# Side-chain substitutions in a minibinder against archaeal ribosomal protein S17e

The target was the archaeal 30S ribosomal protein S17e: MGRIKSTIIKRAAFELFTTTEGFNEDFERNKKILKDTMPSKKVRNKVAGQLSRLARQKRQKEHDREHRGKDIGTEQQGDEQSE

The starting design was a minibinder of 94 residues: GPNVYADPIDENDPYYPKVQLAIELAKEIAKKYPDVKIFIFYEDGDDEDEPGPNKLIIYYIKKGKIGYLLFDLGKSIEELKEKIKKFEEKIKAQ

Computed backbone of the complex, before any changes:
Amino acid sequence: MGRIKSTIIKRAAFELFTTTEGFNEDFERNKKILKDTMPSKKVRNKVAGQLSRLARQKRQKEHDREHRGKDIGTEQQGDEQSE
Amino acid sequence: GPNVYADPIDENDPYYPKVQLAIELAKEIAKKYPDVKIFIFYEDGDDEDEPGPNKLIIYYIKKGKIGYLLFDLGKSIEELKEKIKKFEEKIKAQ
Repeated sequence: MGRIKSTIIKRAAFELFTTTEGFNEDFERNKKILKDTMPSKKVRNKVAGQLSRLARQKRQKEHDREHRGKDIGTEQQGDEQSE
Repeated sequence: GPNVYADPIDENDPYYPKVQLAIELAKEIAKKYPDVKIFIFYEDGDDEDEPGPNKLIIYYIKKGKIGYLLFDLGKSIEELKEKIKKFEEKIKAQ
């Protein structure tokens, strides 16, 4: 791995995700939002990637909660290969 | 404390005194502002890394807002302290 520990990246992304609106699953959008505030390219890319992962996990949890205990879940598919 | 996140720096690193001082000062700031998390990164990469080698980058996250300082580790300890003071002033003003 590189010189930056992944646990620090994950904590920074988690803090941003839980305290800020506007991050979603789109890596390039998240990167653009961070460009003015995270000048280190390496840190910015890693944090944006983790934010995208957190957003996907949140969407999946919301989907699972809405279909919890219901008869048959519906598989959702989109252009972004959501499963 | 739990609000400052930084990798330990090798005490044989030529920039150890400056990086360790920055970590200690960040911990003092975090005690003053318990709603702030501080993340410290030491970039020792080559010229292709943005923003370049031998940079210290410190971020704060306060209620979803990000601020940072960027410090060239080749500069003086006095300049580092001044940058950290301005960093704290940004936190206070948020």

The site combined helical target residues, including the nonpolar I8, I9, A12, L16 and V43, with loops around K5 and P39. Binder strands covered it with Y5, F39, F41, Y59, I61, I66 and Y68. All structures and binding effects described here came from computation, not experiment. Each round modified the best design so far, termed the reference, and was compared with it.

1. With D7->E/P8->E, the binder's predicted hold on the target was about unchanged. Binder E7 lost the aspartate's hydrogen bond to the target K5 backbone and lay against target I4 and I8, while binder E8 formed a new salt bridge with K5. Loss and gain may have cancelled, and the starting design remained the reference.

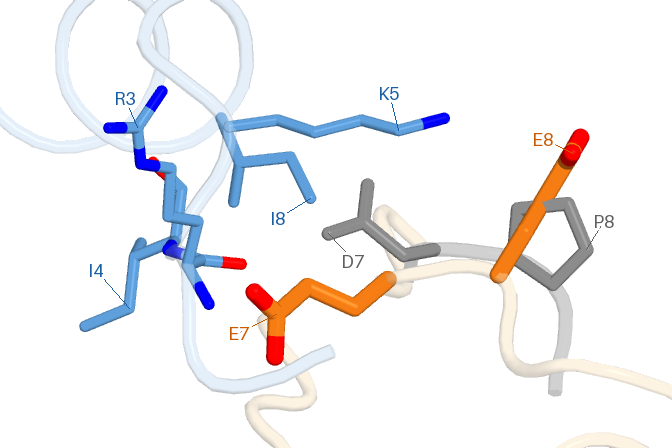
D7->E/P8->E near target R3, I4, K5 and I8, with old side chains gray, new ones orange and target residues blue. These views use one predicted model apiece and draw its polar contacts as dashes; a bond that most other predictions lack is treated as absent in the text.

2. F39->M/G64->T/Y68->T was predicted to disfavor complex formation strongly. Binder F39 had rested on target R11 and A12, binder Y68 on target T37 and P39, and the binder G64 backbone had hydrogen-bonded to target T19 and T20. The variant could not be placed reliably, and no single substitution could be blamed.

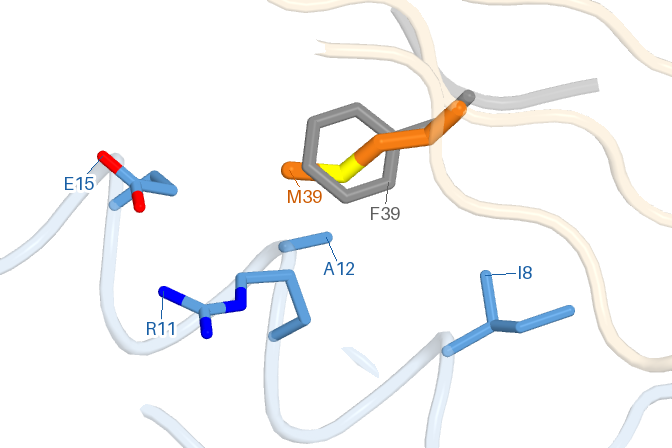
F39->M beside target I8, R11, A12 and E15.

3. In the model, G64->Q appeared to leave the binder worse at binding the target. No dependable bound arrangement emerged. Glycine allows backbone conformations that other residues adopt poorly, and this loop may have needed one to reach target T19 and T20.

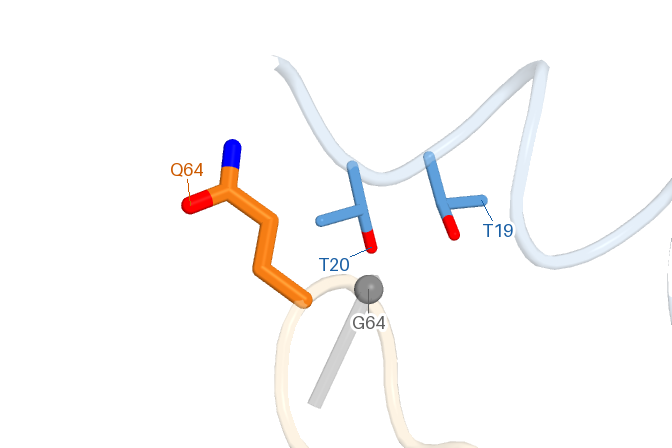
G64->Q beside target T19 and T20.

4. P8->E/I57->A tightened the predicted hold, giving a new reference. Binder E8 paired with target K5, where proline had made no lasting contact, and the smaller A57 largely withdrew from target S40. Binder Y59 gained a hydrogen bond to the S40 backbone, and binder I66 reached target M38. The alanine may have let its neighbors settle closer, although neither substitution was tested alone.

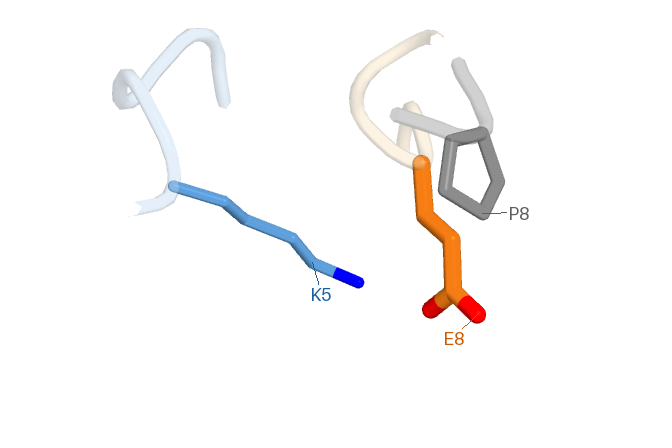
P8->E beside target K5.

5. E43->T/I66->S was expected to disfavor complex formation strongly. Binder E43 had hydrogen-bonded to target S40, and binder I66 had covered target L16, T37 and M38. The shorter replacements plausibly gave up both interactions, but the modelled complex was too uncertain to show this.

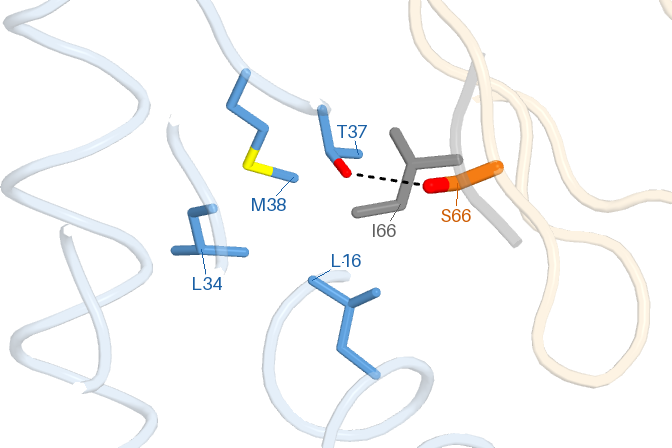
I66->S among target L16, L34, T37 and M38.

6. Y60->S appeared to make the modelled binder better at binding, and was carried forward. Neither side chain touched the target consistently, so the contacts did not explain the gain.

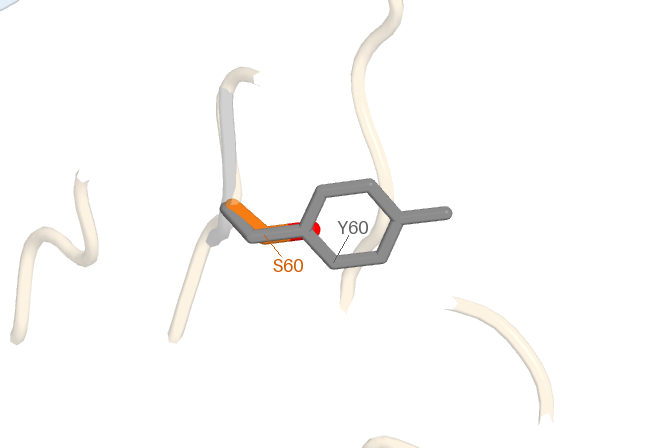
Y60->S, with no target residue close enough to be drawn.

7. After L70->W/D72->R, the computed hold was far looser. Binder L70 had lain against target P39, whereas tryptophan found no stable partner, and position 72 had none before or after. Binder D7 also lost its hydrogen bond to target K5, binder D47 its salt bridge with target K42, and binder Y68 its contact with target T37. The bulky indole may have displaced the binder, though the charge reversal could have contributed.

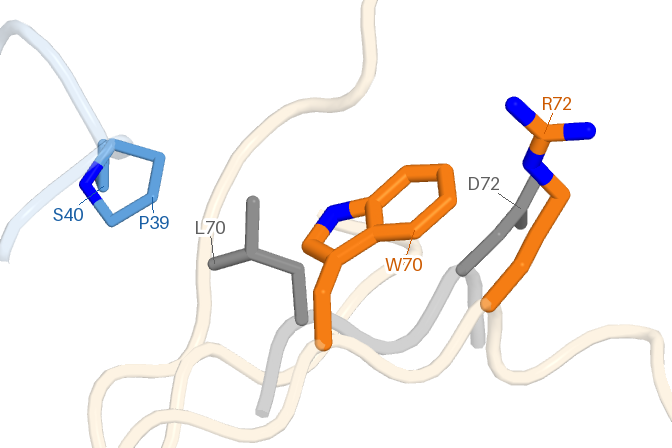
L70->W/D72->R with target P39 and S40.

8. F41->Y was predicted to disfavor complex formation strongly. The ring still sat among target I4, I8, I9 and V43, and gained a hydrogen bond to the I8 backbone. Burying a hydroxyl in this nonpolar cluster probably cost more than the bond returned.

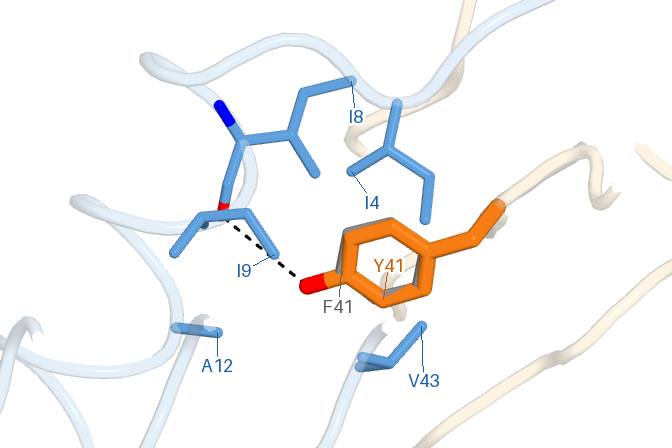
F41->Y among target I4, I8, I9, A12 and V43.

9. In the model, P53->N/L70->I appeared to improve binding, and the variant became the reference. Binder position 53 made no lasting contact in either form, and I70 met target P39 as leucine had. Binder Y59 gained packing and another hydrogen bond at target S40, while binder K37 lost its salt bridge with target E15. Closer seating at S40 may have outweighed that loss.

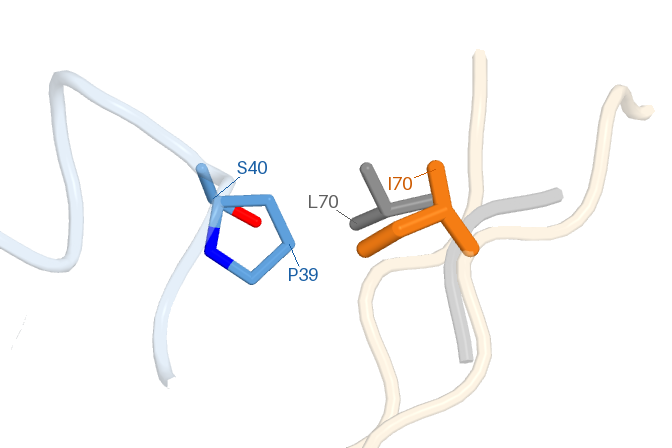
L70->I beside target P39 and S40.

10. Y5->F/D13->S/I66->K loosened the predicted hold. Binder F5 kept target R11 but lost I8, binder K66 kept target L16 and T37 but lost M38, and binder position 13 remained out of steady contact. Hydrogen bonds from binder Y59 to target S40 and from binder G64 to target T19 also disappeared. Lysine probably suited the largely nonpolar patch poorly, although its effect was not isolated.

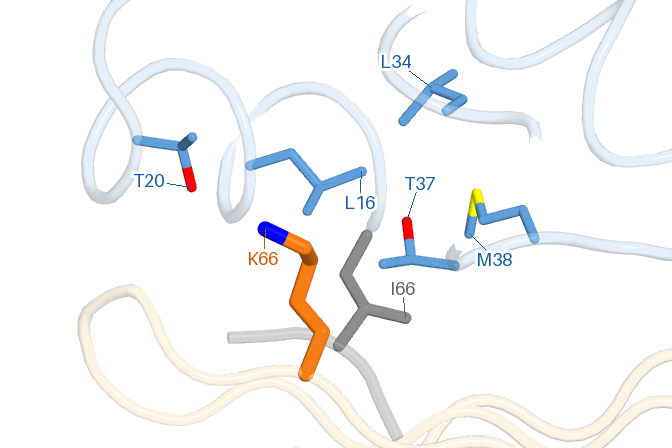
I66->K among target L16, T20, L34, T37 and M38.

11. F41->I was computed to disfavor complex formation strongly. Isoleucine retained target I4, I8 and V43 but did not reach I9, and binder Y59 lost packing and a hydrogen bond at target S40. Restoring the salt bridge between binder K37 and target E15 did not compensate. Hydrophobicity alone seemed insufficient without the ring's reach and flat shape.

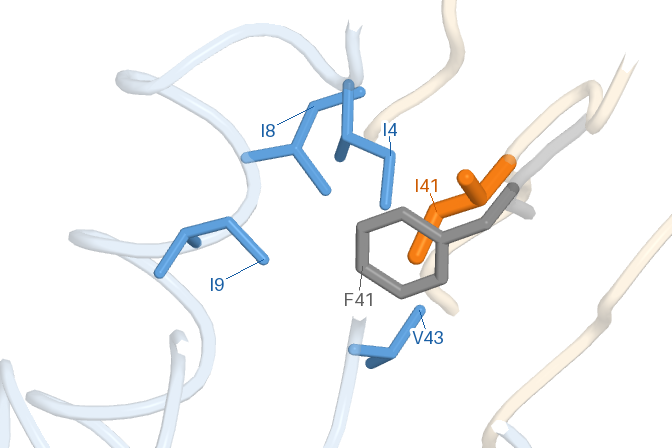
F41->I among target I4, I8, I9 and V43.

12. D7->E/A57->V appeared to leave the modelled binder far worse at binding. Binder E7 touched target K5 without the former backbone hydrogen bond, and valine pressed on target S40, which alanine had only grazed. Binder E8 lost its salt bridge with K5, and binder F41 lost target I4. Added bulk at position 57 may have shifted the binder, but the two effects were not separated.

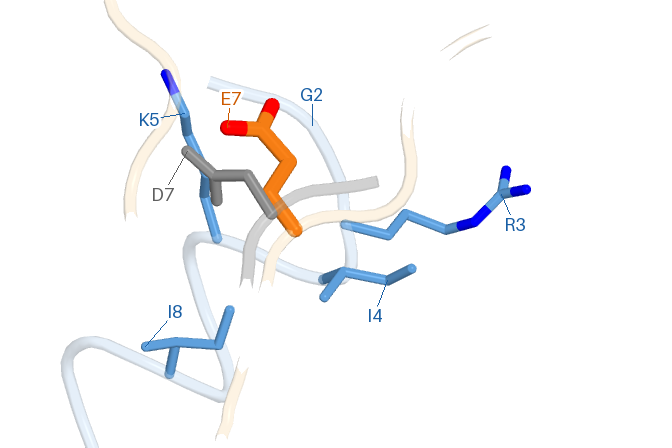
D7->E near target G2, R3, I4, K5 and I8.

13. With D7->E/D44->K/N54->D, the predicted hold was tighter, and all three entered the reference. This time binder E7 kept the hydrogen bond to the target K5 backbone while adding packing against target I4 and I8. Binder position 44 exchanged a marginal contact with target M1 for one with G2, and position 54 had no steady partner. Given rounds 1 and 12, any benefit of E7 seemed to depend on its context.

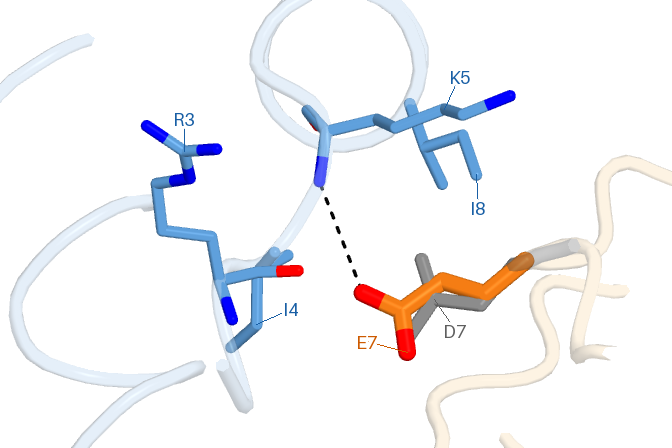
D7->E near target R3, I4, K5 and I8.

14. F41->H was expected to disfavor complex formation strongly. Histidine kept target I8, I9 and V43 but lost I4, and binder E7 and Y59 lost their hydrogen bonds to the target backbone. A smaller, polar ring was apparently no substitute for phenylalanine, consistent with the results for tyrosine and isoleucine.

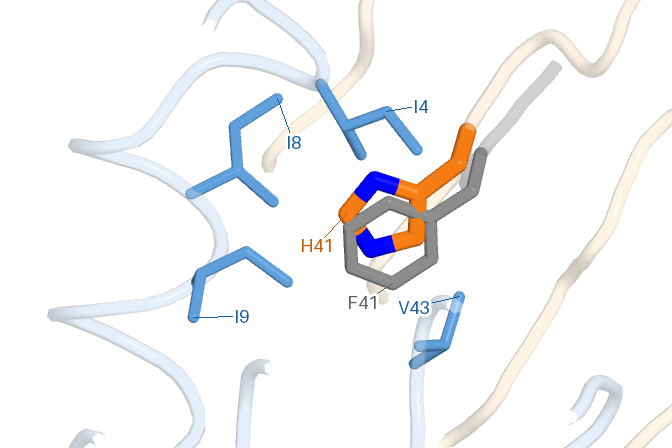
F41->H among target I4, I8, I9 and V43.

15. In the model, K63->N appeared to leave binding no better or worse, and it was not retained. Both side chains only brushed target T19, which may explain the tolerance. The salt bridge between binder E8 and target K5 disappeared without an evident penalty.

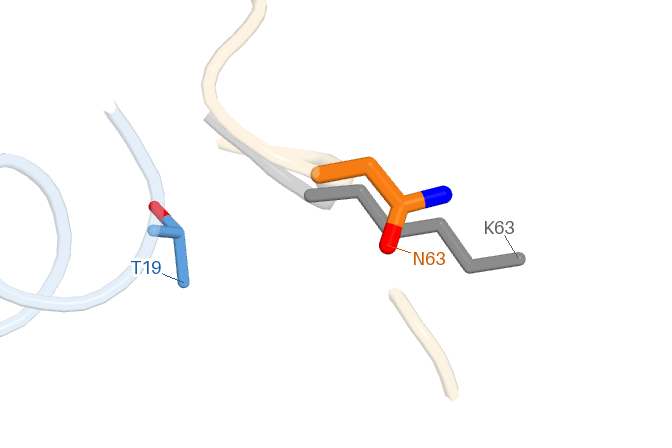
K63->N beside target T19.

16. K63->N/Y68->H left the computed hold about the same, so the reference stood. Binder N63 again skimmed target T19, while binder H68 stayed on target P39 and replaced packing against T37 with a hydrogen bond to its backbone. Binder E7 lost target I4, and binder E8 its salt bridge. Position 68 thus seemed to accept a smaller polar ring.

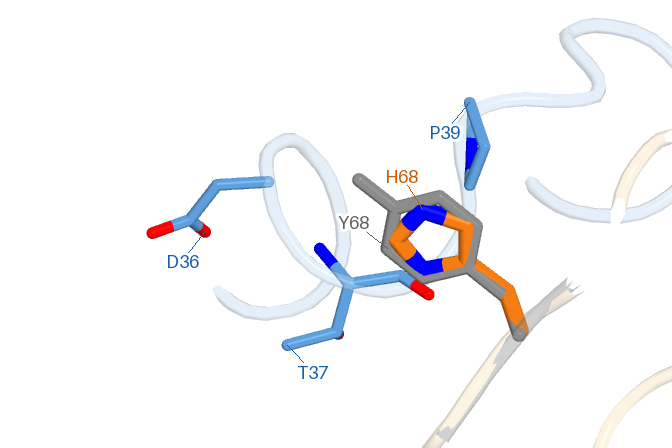
Y68->H beside target D36, T37 and P39.

17. E7->K/I70->L was predicted to disfavor complex formation and was set aside. Binder K7 touched target M1 and K5, giving up the backbone hydrogen bond and the packing against target I4 and I8, and binder E8 lost its salt bridge. Binder L70 still met target P39, but binder Y59 lost the target S40 contacts gained in round 9. Either a positive charge beside the basic target loop or the return to leucine could have been responsible.

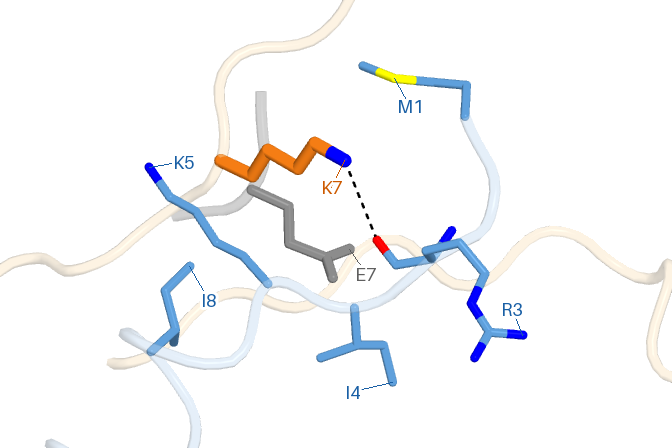
E7->K near target M1, R3, I4, K5 and I8.

The best design was that of round 13, carrying D7->E/P8->E/D44->K/P53->N/N54->D/I57->A/Y60->S/L70->I. Its interface was modelled with confidence, and it was predicted to bind far better than the start.

Its sequence was: GPNVYAEEIDENDPYYPKVQLAIELAKEIAKKYPDVKIFIFYEKGDDEDEPGNDKLAIYSIKKGKIGYLIFDLGKSIEELKEKIKKFEEKIKAQ

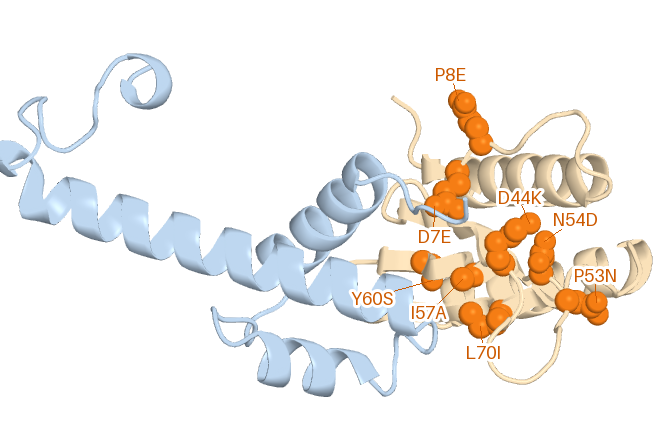
The final complex, with the target pale blue, the binder pale orange and side chains differing from the start as orange spheres.

The predictions most clearly favored phenylalanine at binder position 41, set among target I4, I8, I9 and V43. Around it, binder Y5, F39 and I61 covered the helical surface, while binder Y59 packed against the target M38 to S40 loop and hydrogen-bonded to S40. Glycine was preferred at binder position 64. Evidence from combined substitutions, and therefore less certain, favored isoleucine at 66 and 70, a small residue at 57, and acidic residues at 7 and 8 facing target K5. Tyrosine or histidine served at 68, and serine was favored at 60 for no visible reason. The predictions argued against a polar or smaller residue at 41 and, more tentatively, against polar residues at 66, added bulk at 57 or 70, and positive charge at 7.